# Side-chain changes in a minibinder against a bacterial thioesterase

Target, a bacterial thioesterase (possibly a single domain of it): MSTSLPDVPEVASVFDITVRWSDLDAYAHVNNVQYLRLFEEARVHAFKAWFGQGRDLIDEGMLVVSQAIDYLLPMEFAYAPARVAVWCGGVGGASFELGYAVAGPEGDDTVYARGRVSLVAYDLRQQRPRRLGAEEREALAAVTGPSPVLRSDRSVGGGARGATA

Starting binder, 86 residues: GPDVFFDPKTNQLRLFLPSDASIEELAKAFEAFSKAWKKRKGGKLSIADIIMAQARFFFNNEEAFDNLSEEEEDELWKEVKKILKR

Predicted complex (target, then binder):
């Protein structure tokens, strides 16, 4: 029995996320835009698990500033939840990156989508972006692994950020 | 789509500044960035728009921000708040 998802670090957190019939397109496959909703739901769970808090993200907020996703295979509806893996791909001075993979329900280790999401911490009370604190950086380090490689990376010559090289 | 601004130093439209940008250069770039956002939003930014504009600007210029001292960064964000209130 396989115990890991392809190209997902062992440190990744994996969450069961309900797929709703309203998430489907006319061919009963998960609509491409709904994968971003799956990422968002998994991220809420991940932040609670990693940072130990149920606090309002806007008040101590982590803001999505960039997202990229590859749709690898169409995912059909199942009555069991999808599994969404979330991990940290890296921490910059002012930002951090999360990696994502969407797999089927338990027993279906096919990866249907991969994503990268960049976030900036925001201090709502001071009304400015803020840097991560030491505890946050330590929590992210515990779930850090290689960033997912996306097909858009290949079209720019591999490894480089952005649309070139 | 993201807003763009003209950088007279390079004669190009750009969203990003060099890593050695000064506080003055960053503030001027933010002012141009916020004006472009205000124009697209009909002259007024919601609280959510302001938050996202600051976050995207910070992200787009991460290396320049990393080269600022804590005091310099605080001063920049005070100037940004003044710009946003205009």
């Amino acid at each position: 029995m396989s115990t890991s998802l392809p190209d997902v670090p062992e440190v990744a957190s994996v969450f069961d996320i309900t797929v709703r019939w309203s998430d489907l397109d006319a061919y009963a496959h998960v609509n491409n835009v709904q994968y971003l909703r799956l990422f968002e739901e998994a991220r809420v769970h991940a932040f609670k698990a990693w940072f130990g808090q149920g606090r309002d993200l806007i008040d101590e907020g982590m803001l999505v500033v960039s997202q990229a996703i590859d749709y690898l295979l169409p995912m059909e509806f199942a009555y069991a939840p999808a599994r969404v893996a979330v991990w940290c791909g890296g921490v910059g001075g002012a930002s951090f990156e999360l990696g994502y993979a969407v797999a089927g329900p338990e027993g279906d280790d096919t990866v249907y989508a991969r994503g990268r999401v960049s976030l900036v911490a925001y201090d709502l009370r001071q009304q400015r972006p803020r840097r991560l604190g030491a505890e946050e950086r330590e929590a992210l380090a515990a779930v850090t692994g290689p960033s997912p490689v996306l097909r858009s990376d290949r079209s720019v010559g591999g490894g480089a950020r952005g649309a070139t090289a | 789509g993201p807003d763009v601004f003209f950088d007279p130093k390079t004669n190009q439209l750009r969203l990003f500044l060099p890593s050695d940008a000064s506080i003055e250069e960053l503030a001027k770039a933010f002012e141009a960035f916020s004006k472009a956002w205000k124009k697209r939003k009909g002259g007024k930014l919601s609280i959510a728009d302001i938050i996202m504009a600051q976050a995207r600007f910070f992200f787009n210029n991460e290396e320049a921000f990393d080269n600022l001292s804590e005091e310099e960064e605080d001063e920049l964000w005070k100037e940004v708040k003044k710009i946003l209130k205009r």

The site lay mainly on the target's strands, where L63, V65, V120, Y122 and P129 offered a largely nonpolar surface. It was bordered by the G92–A94 loop and S95, and by the basic side chains of R128 and R131. Helix 2 of the binder rested on this surface through I51, Q54, A55, R56, F58 and F59, with E62 reaching the loop. From helix 3, E73 and D74 formed salt bridges to target arginines, and W77 lay against target R128 and P129.

All structures and outcomes described here were predicted computationally, and none was tested by experiment. Each variant was compared with the parent sequence, meaning the best design up to that point. Changes refer to binder residues.

## E62K

The change E62K, in helix 2, was predicted to be deleterious. The glutamate had hydrogen bonded to the backbone of target G93, A94 and S95 and to the S95 side chain, whereas lysine only grazed S95. Neighboring binder residues F65 and D66 also lost their bonds to target R131. A carboxylate can accept hydrogen bonds from a row of backbone NH groups, and lysine, a donor, was probably unable to fill that role.

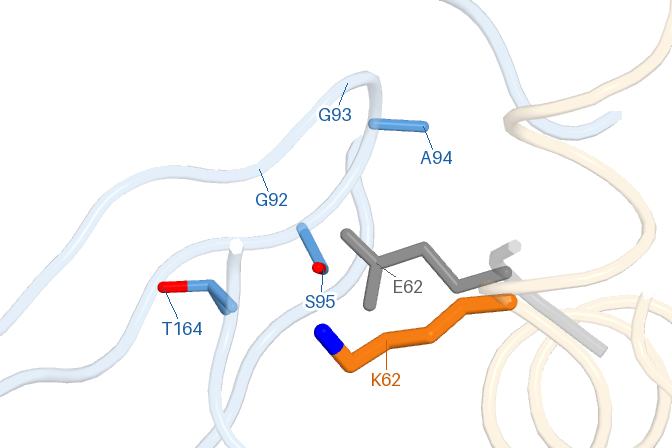
E62K beside target G92, G93, A94 and S95, with the old side chain in gray, the new one in orange and target residues in blue. Each close-up shows one of several predicted models, with close polar atoms joined by dashes; the text counts only contacts that most of the models share.

## A55L

A55L ranked lower than the parent sequence. The alanine in helix 2 had sat against target V120, and leucine reached V65 as well. Although some contacts appeared at the edge of the site, binder I51 lost its packing on target L63, F58 on P129, and F59 on S66. The larger side chain may have propped the helix away from the surface, costing its neighbors more than it contributed.

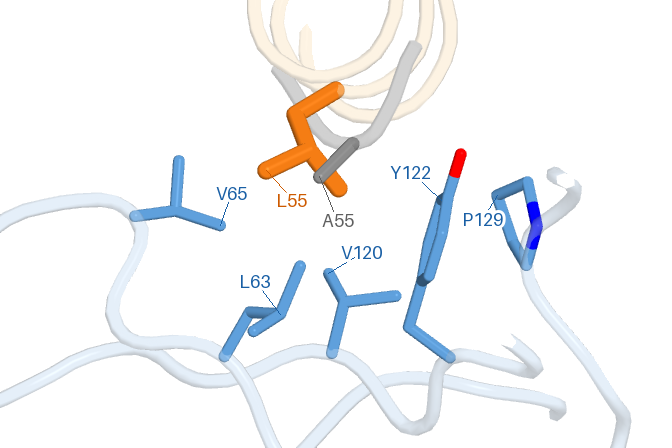
A55L among target L63, V65, V120, Y122 and P129.

## E73D

Shortening an acidic side chain in helix 3 with E73D was predicted to be neutral, and the parent sequence was retained. Glutamate had paired with target R128 and R131, while aspartate reached only R128. Its bridge to R131 therefore seemed dispensable, although a new hydrogen bond from binder Q12 to the backbone of target V65 may have offset the loss.

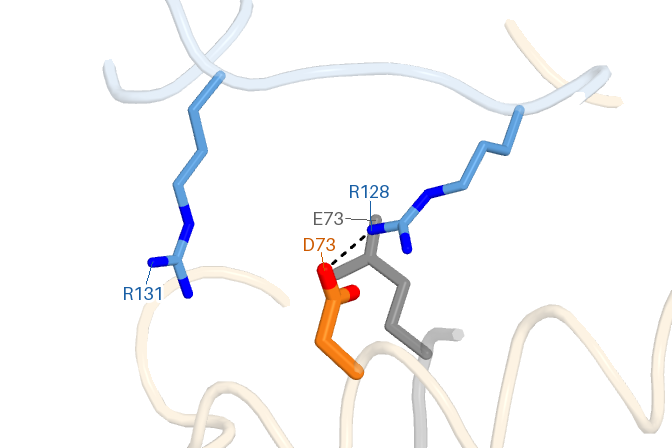
E73D with target R128 and R131.

## K81R

The K81R variant ranked level with the parent sequence and was not adopted. Lysine, in helix 3, had donated a hydrogen bond to the backbone of target Q126. Arginine kept the positive charge but only brushed Q126 and Q127, which suggested that this bond contributed little.

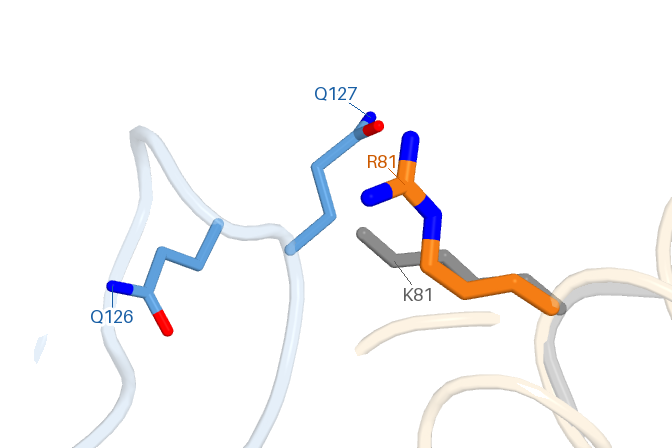
K81R near target Q126 and Q127.

## F59V/F65S

Together, F59V and F65S were computed to be strongly unfavorable, and the binder could no longer be placed on the target with confidence. F59 had covered target V65, S66, S95 and S118, and the backbone of F65 had hydrogen bonded to target R131. Removing both aromatic rings from helix 2 plausibly stripped away too much nonpolar packing, but this variant could not apportion the damage between them.

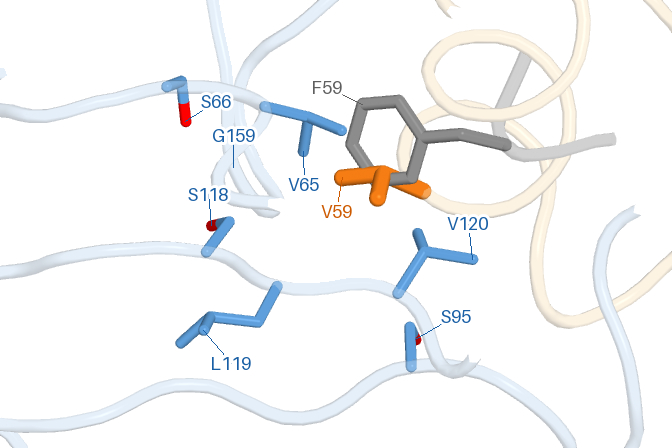
F59V with surrounding target residues, including V65, S66, S95, S118 and V120.

## K81V

K81V was predicted to be damaging. The hydrogen bond to the backbone of target Q126 disappeared, and valine made no lasting contact with the target. Since arginine had also given up that bond without penalty, a likelier cause was valine's β-branched side chain, which is poorly suited to a helix.

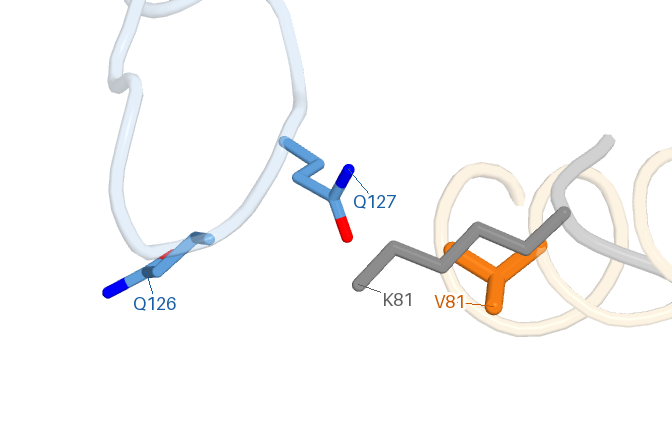
K81V near target Q126 and Q127.

## K9A

The loop change K9A was predicted to be beneficial, and this variant became the parent sequence. Neither lysine nor alanine made steady contact with the target, but nearby Q12, on binder strand 2, gained a hydrogen bond to the backbone of target V65. Any benefit was presumably indirect. The same bond had appeared in the neutral E73D variant, so it was not a sufficient explanation.

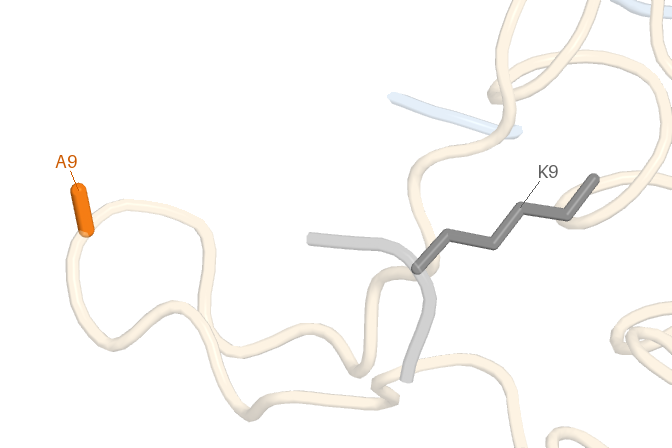
K9A, with the old binder laid onto the new pose and no target residue close enough to be drawn.

## L76V

L76V ranked higher and was carried forward alongside K9A. This position in helix 3 had no persistent target contact with either side chain, and the only difference at the interface was that binder E62 lost its hydrogen bond to the backbone of target S95. The contacts did not explain the improvement.

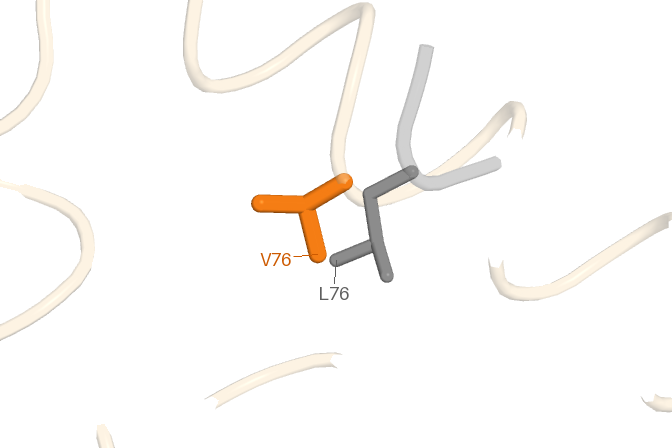
L76V, with no target residue close enough to be drawn.

## F59M

Replacing the ring at position 59 with a flexible chain, in F59M, was computed to be unfavorable. Methionine still touched target V65 and S95 and reached V120, but it gave up S66 and S118, and binder R56 lost its packing on target V65. Hydrophobicity alone was apparently insufficient, and the broad, rigid face of phenylalanine probably fitted these strands better.

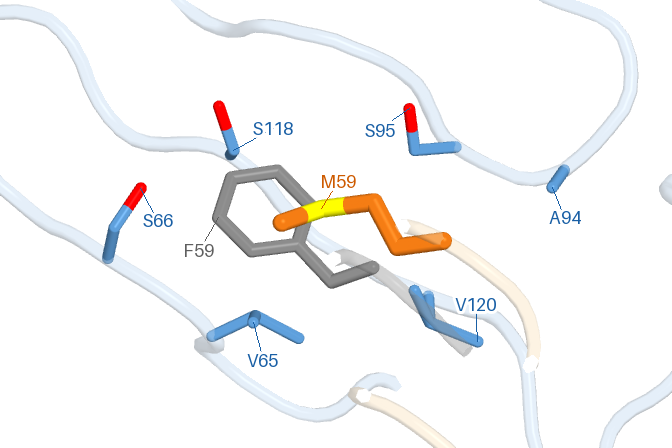
F59M against target V65, S66, A94, S95, S118 and V120.

## I47Q/F58L

The combination I47Q/F58L, both in helix 2, was predicted to be advantageous and gave the next parent sequence. I47 had made no steady target contact, and glutamine only skimmed target Q127. Leucine at 58 preserved the packing on target A94, V120 and P129 while dropping the ring's contact with R131.

Around it, binder F59 gained target V120, E62 recovered its hydrogen bond to the S95 backbone while losing some packing on the loop, and D66 exchanged its salt bridge with R131 for a hydrogen bond to the G93 backbone. The smaller leucine may have let the helix settle more closely, or glutamine may have better suited an exposed position. Neither change was tested alone.

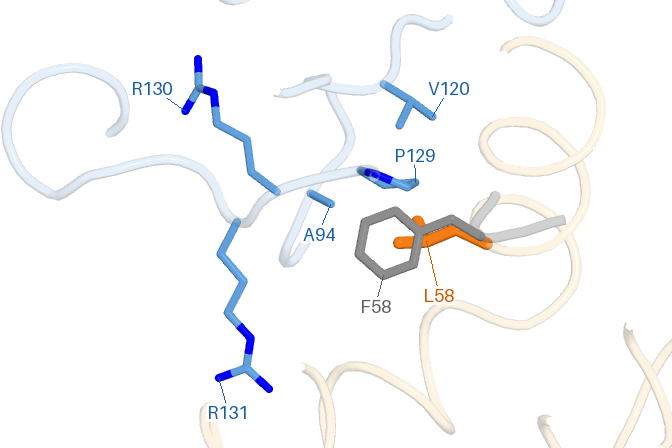
F58L among target A94, V120, P129, R130 and R131.

## F59D

F59D ranked far lower than the parent sequence. Phenylalanine had packed on target V65, S95, S118 and V120. In a shifted pose, aspartate instead hydrogen bonded to S95 and to the backbone of G93 and A94, the groups that had engaged binder E62. Binder I51 moved from target L63 to V65 and V120, and Q54 lost its packing on target Y122. A charged group was probably too costly to bury on the valines, and the new polar contacts did not make up for the missing ring.

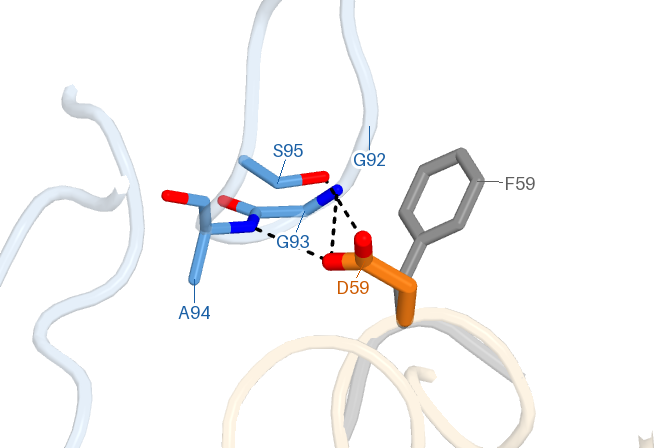
F59D beside target G92, G93, A94 and S95, with the old binder laid onto the new pose.

## R14S

On strand 2, R14S was predicted to be neutral, leaving the parent sequence in place. The arginine had lain close to target R161, and serine removed this pairing of like charges without forming a stable contact of its own. Any repulsion was probably weak, as is common for flexible charges screened by water.

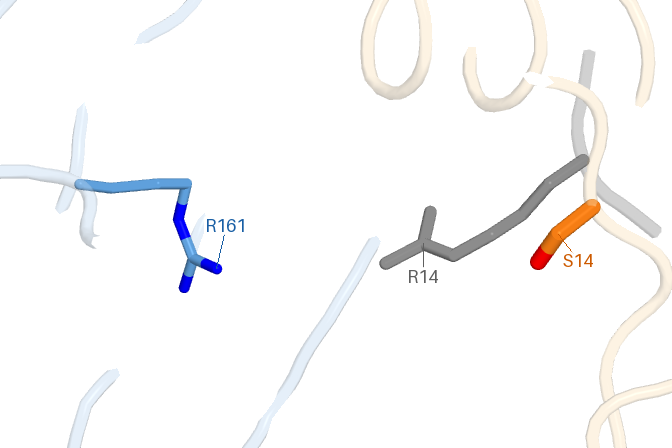
R14S near target R161.

## F65W

Enlarging the aromatic side chain with F65W was predicted to be deleterious. The backbone hydrogen bond to target R131 persisted, but the binder's other contacts with that arginine were rearranged: D66 gained a salt bridge, E73 gained packing and E70 lost it. Because position 65 met the target through its main chain, the phenyl ring may have served to position this part of helix 2, a role for which the bulkier indole was less suited.

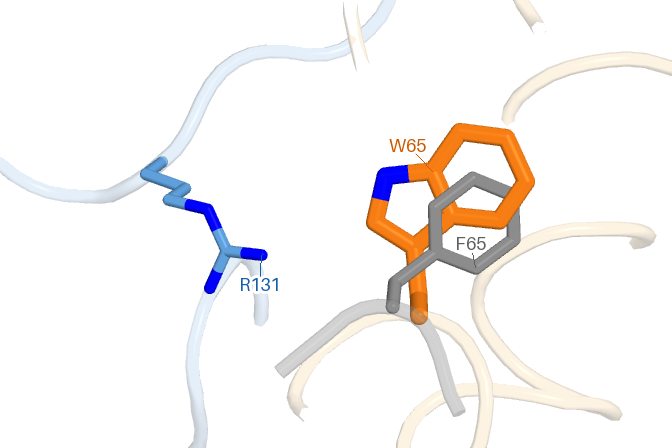
F65W with target R131.

## D3Q/K81A

D3Q/K81A was predicted to be tolerated but offered no gain, so neither change was kept. Loop position 3 had no steady target contact before or after, and alanine at 81 lost the hydrogen bond to the backbone of target Q126. Unless D3Q masked a penalty, that bond was again dispensable. Alanine and arginine both favor helices, consistent with the idea that valine had been a poor fit at 81 because of its shape.

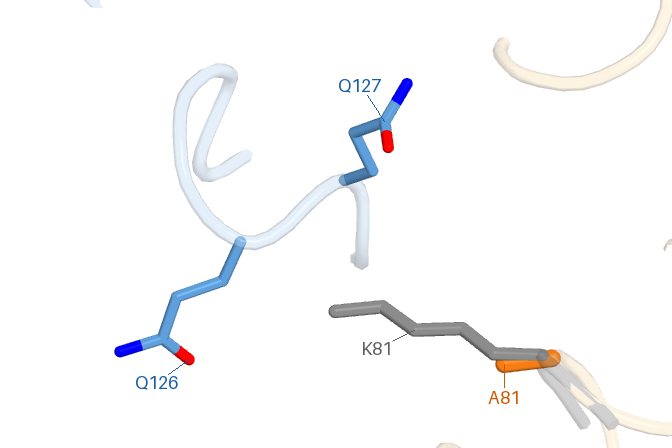
K81A near target Q126 and Q127.

## F65Q

The F65Q change was computed to be highly unfavorable. The backbone hydrogen bond to target R131 survived, but the pose shifted, and binder E73 replaced E70 in packing against that arginine. With tryptophan also ranking lower, both the size and the nonpolar character of phenylalanine appeared to matter, perhaps for supporting the binder's own structure. A side chain could thus be important without packing directly on the target.

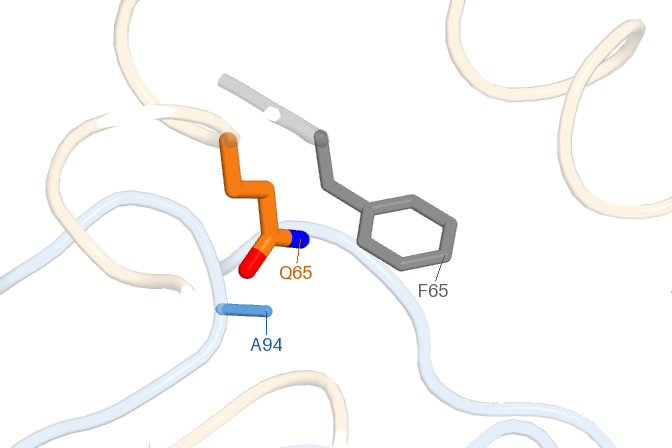
F65Q near target A94.

## D66S/E73Y

The D66S/E73Y variant ranked about the same as the parent sequence and was set aside. Serine at 66 lost the hydrogen bond to the backbone of target G93. Tyrosine at 73 replaced the salt bridges to target R128 and R131 with packing on both arginines and P129, plus a hydrogen bond to the P129 backbone. Binder E70 meanwhile formed a salt bridge with R131. Aromatic rings can lie favorably against arginine, so gains and losses may have balanced, although the individual effects were not separated.

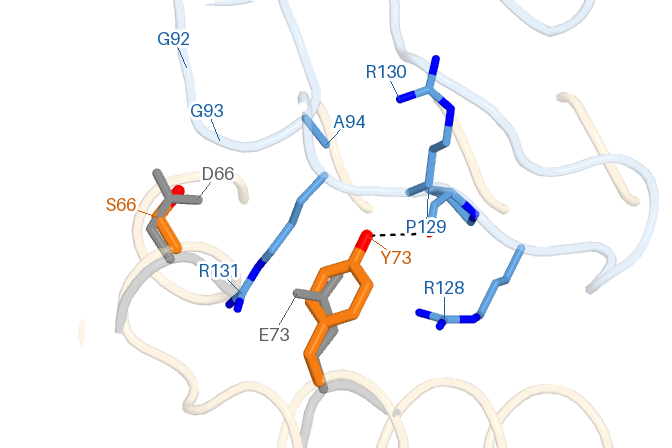
E73Y and D66S with target G92, G93, A94, R128, P129, R130 and R131.

## K28D

Reversing a charge in helix 1 with K28D was predicted to be neutral, and the change was not retained. Neither side chain held a contact with the target, so the added negative charge was probably too remote to benefit from the arginines at the site.

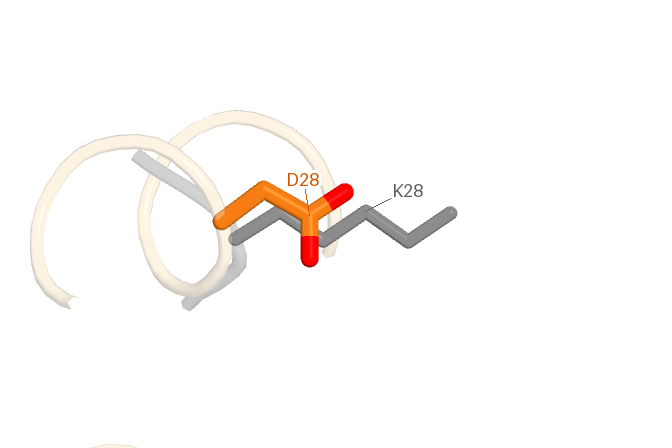
K28D, with no target residue close enough to be drawn.

## F16Y

F16Y left the ranking essentially unchanged and was not carried forward. This loop position had no steady target contact with either ring, and the added hydroxyl group found no lasting partner on the target.

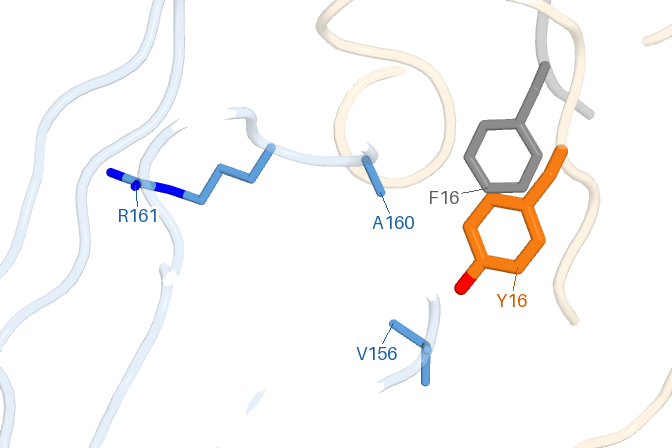
F16Y with target V156, A160 and R161.

## The resulting design and what the site favors

The best design carried K9A/I47Q/F58L/L76V. It ranked far higher than the starting binder, and its interface was predicted with confidence.

Final binder: GPDVFFDPATNQLRLFLPSDASIEELAKAFEAFSKAWKKRKGGKLSQADIIMAQARFLFNNEEAFDNLSEEEEDEVWKEVKKILKR

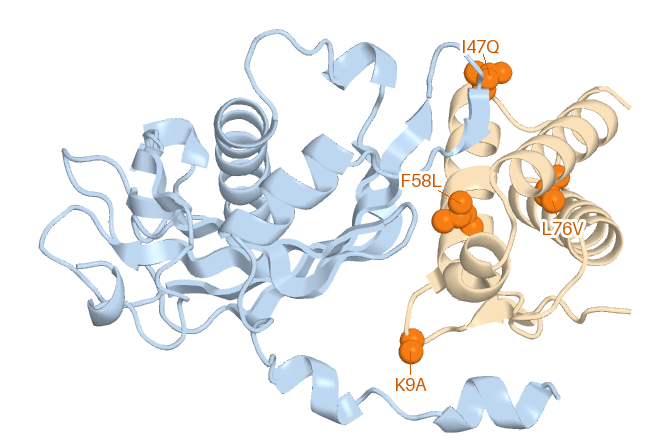
The whole final complex, with the target in pale blue, the binder in pale orange and side chains that differ from the start as orange spheres.

The predictions favored a closely fitted, nonpolar face on helix 2 against target L63, V65, V120, Y122 and P129. Phenylalanine was preferred at binder position 59 and a small alanine at 55, while leucine served well at 58 in combination with Q47. An acidic residue at 62 suited the target's G93–S95 backbone, and phenylalanine at 65 appeared to support the pose. Binder I51, Q54, D74 and W77 also lay in the interface, but their requirements were not tested.

The margins were more permissive. Position 73, facing the target's arginines, accepted aspartate, or tyrosine together with S66, and position 81 did not appear to need its hydrogen bond. Alanine at 9 and valine at 76 were favored without direct target contact. The predictions argued against extra bulk at 55 or 65, a flexible or charged replacement at 59, a positive charge at 62, a polar side chain at 65, and valine at 81.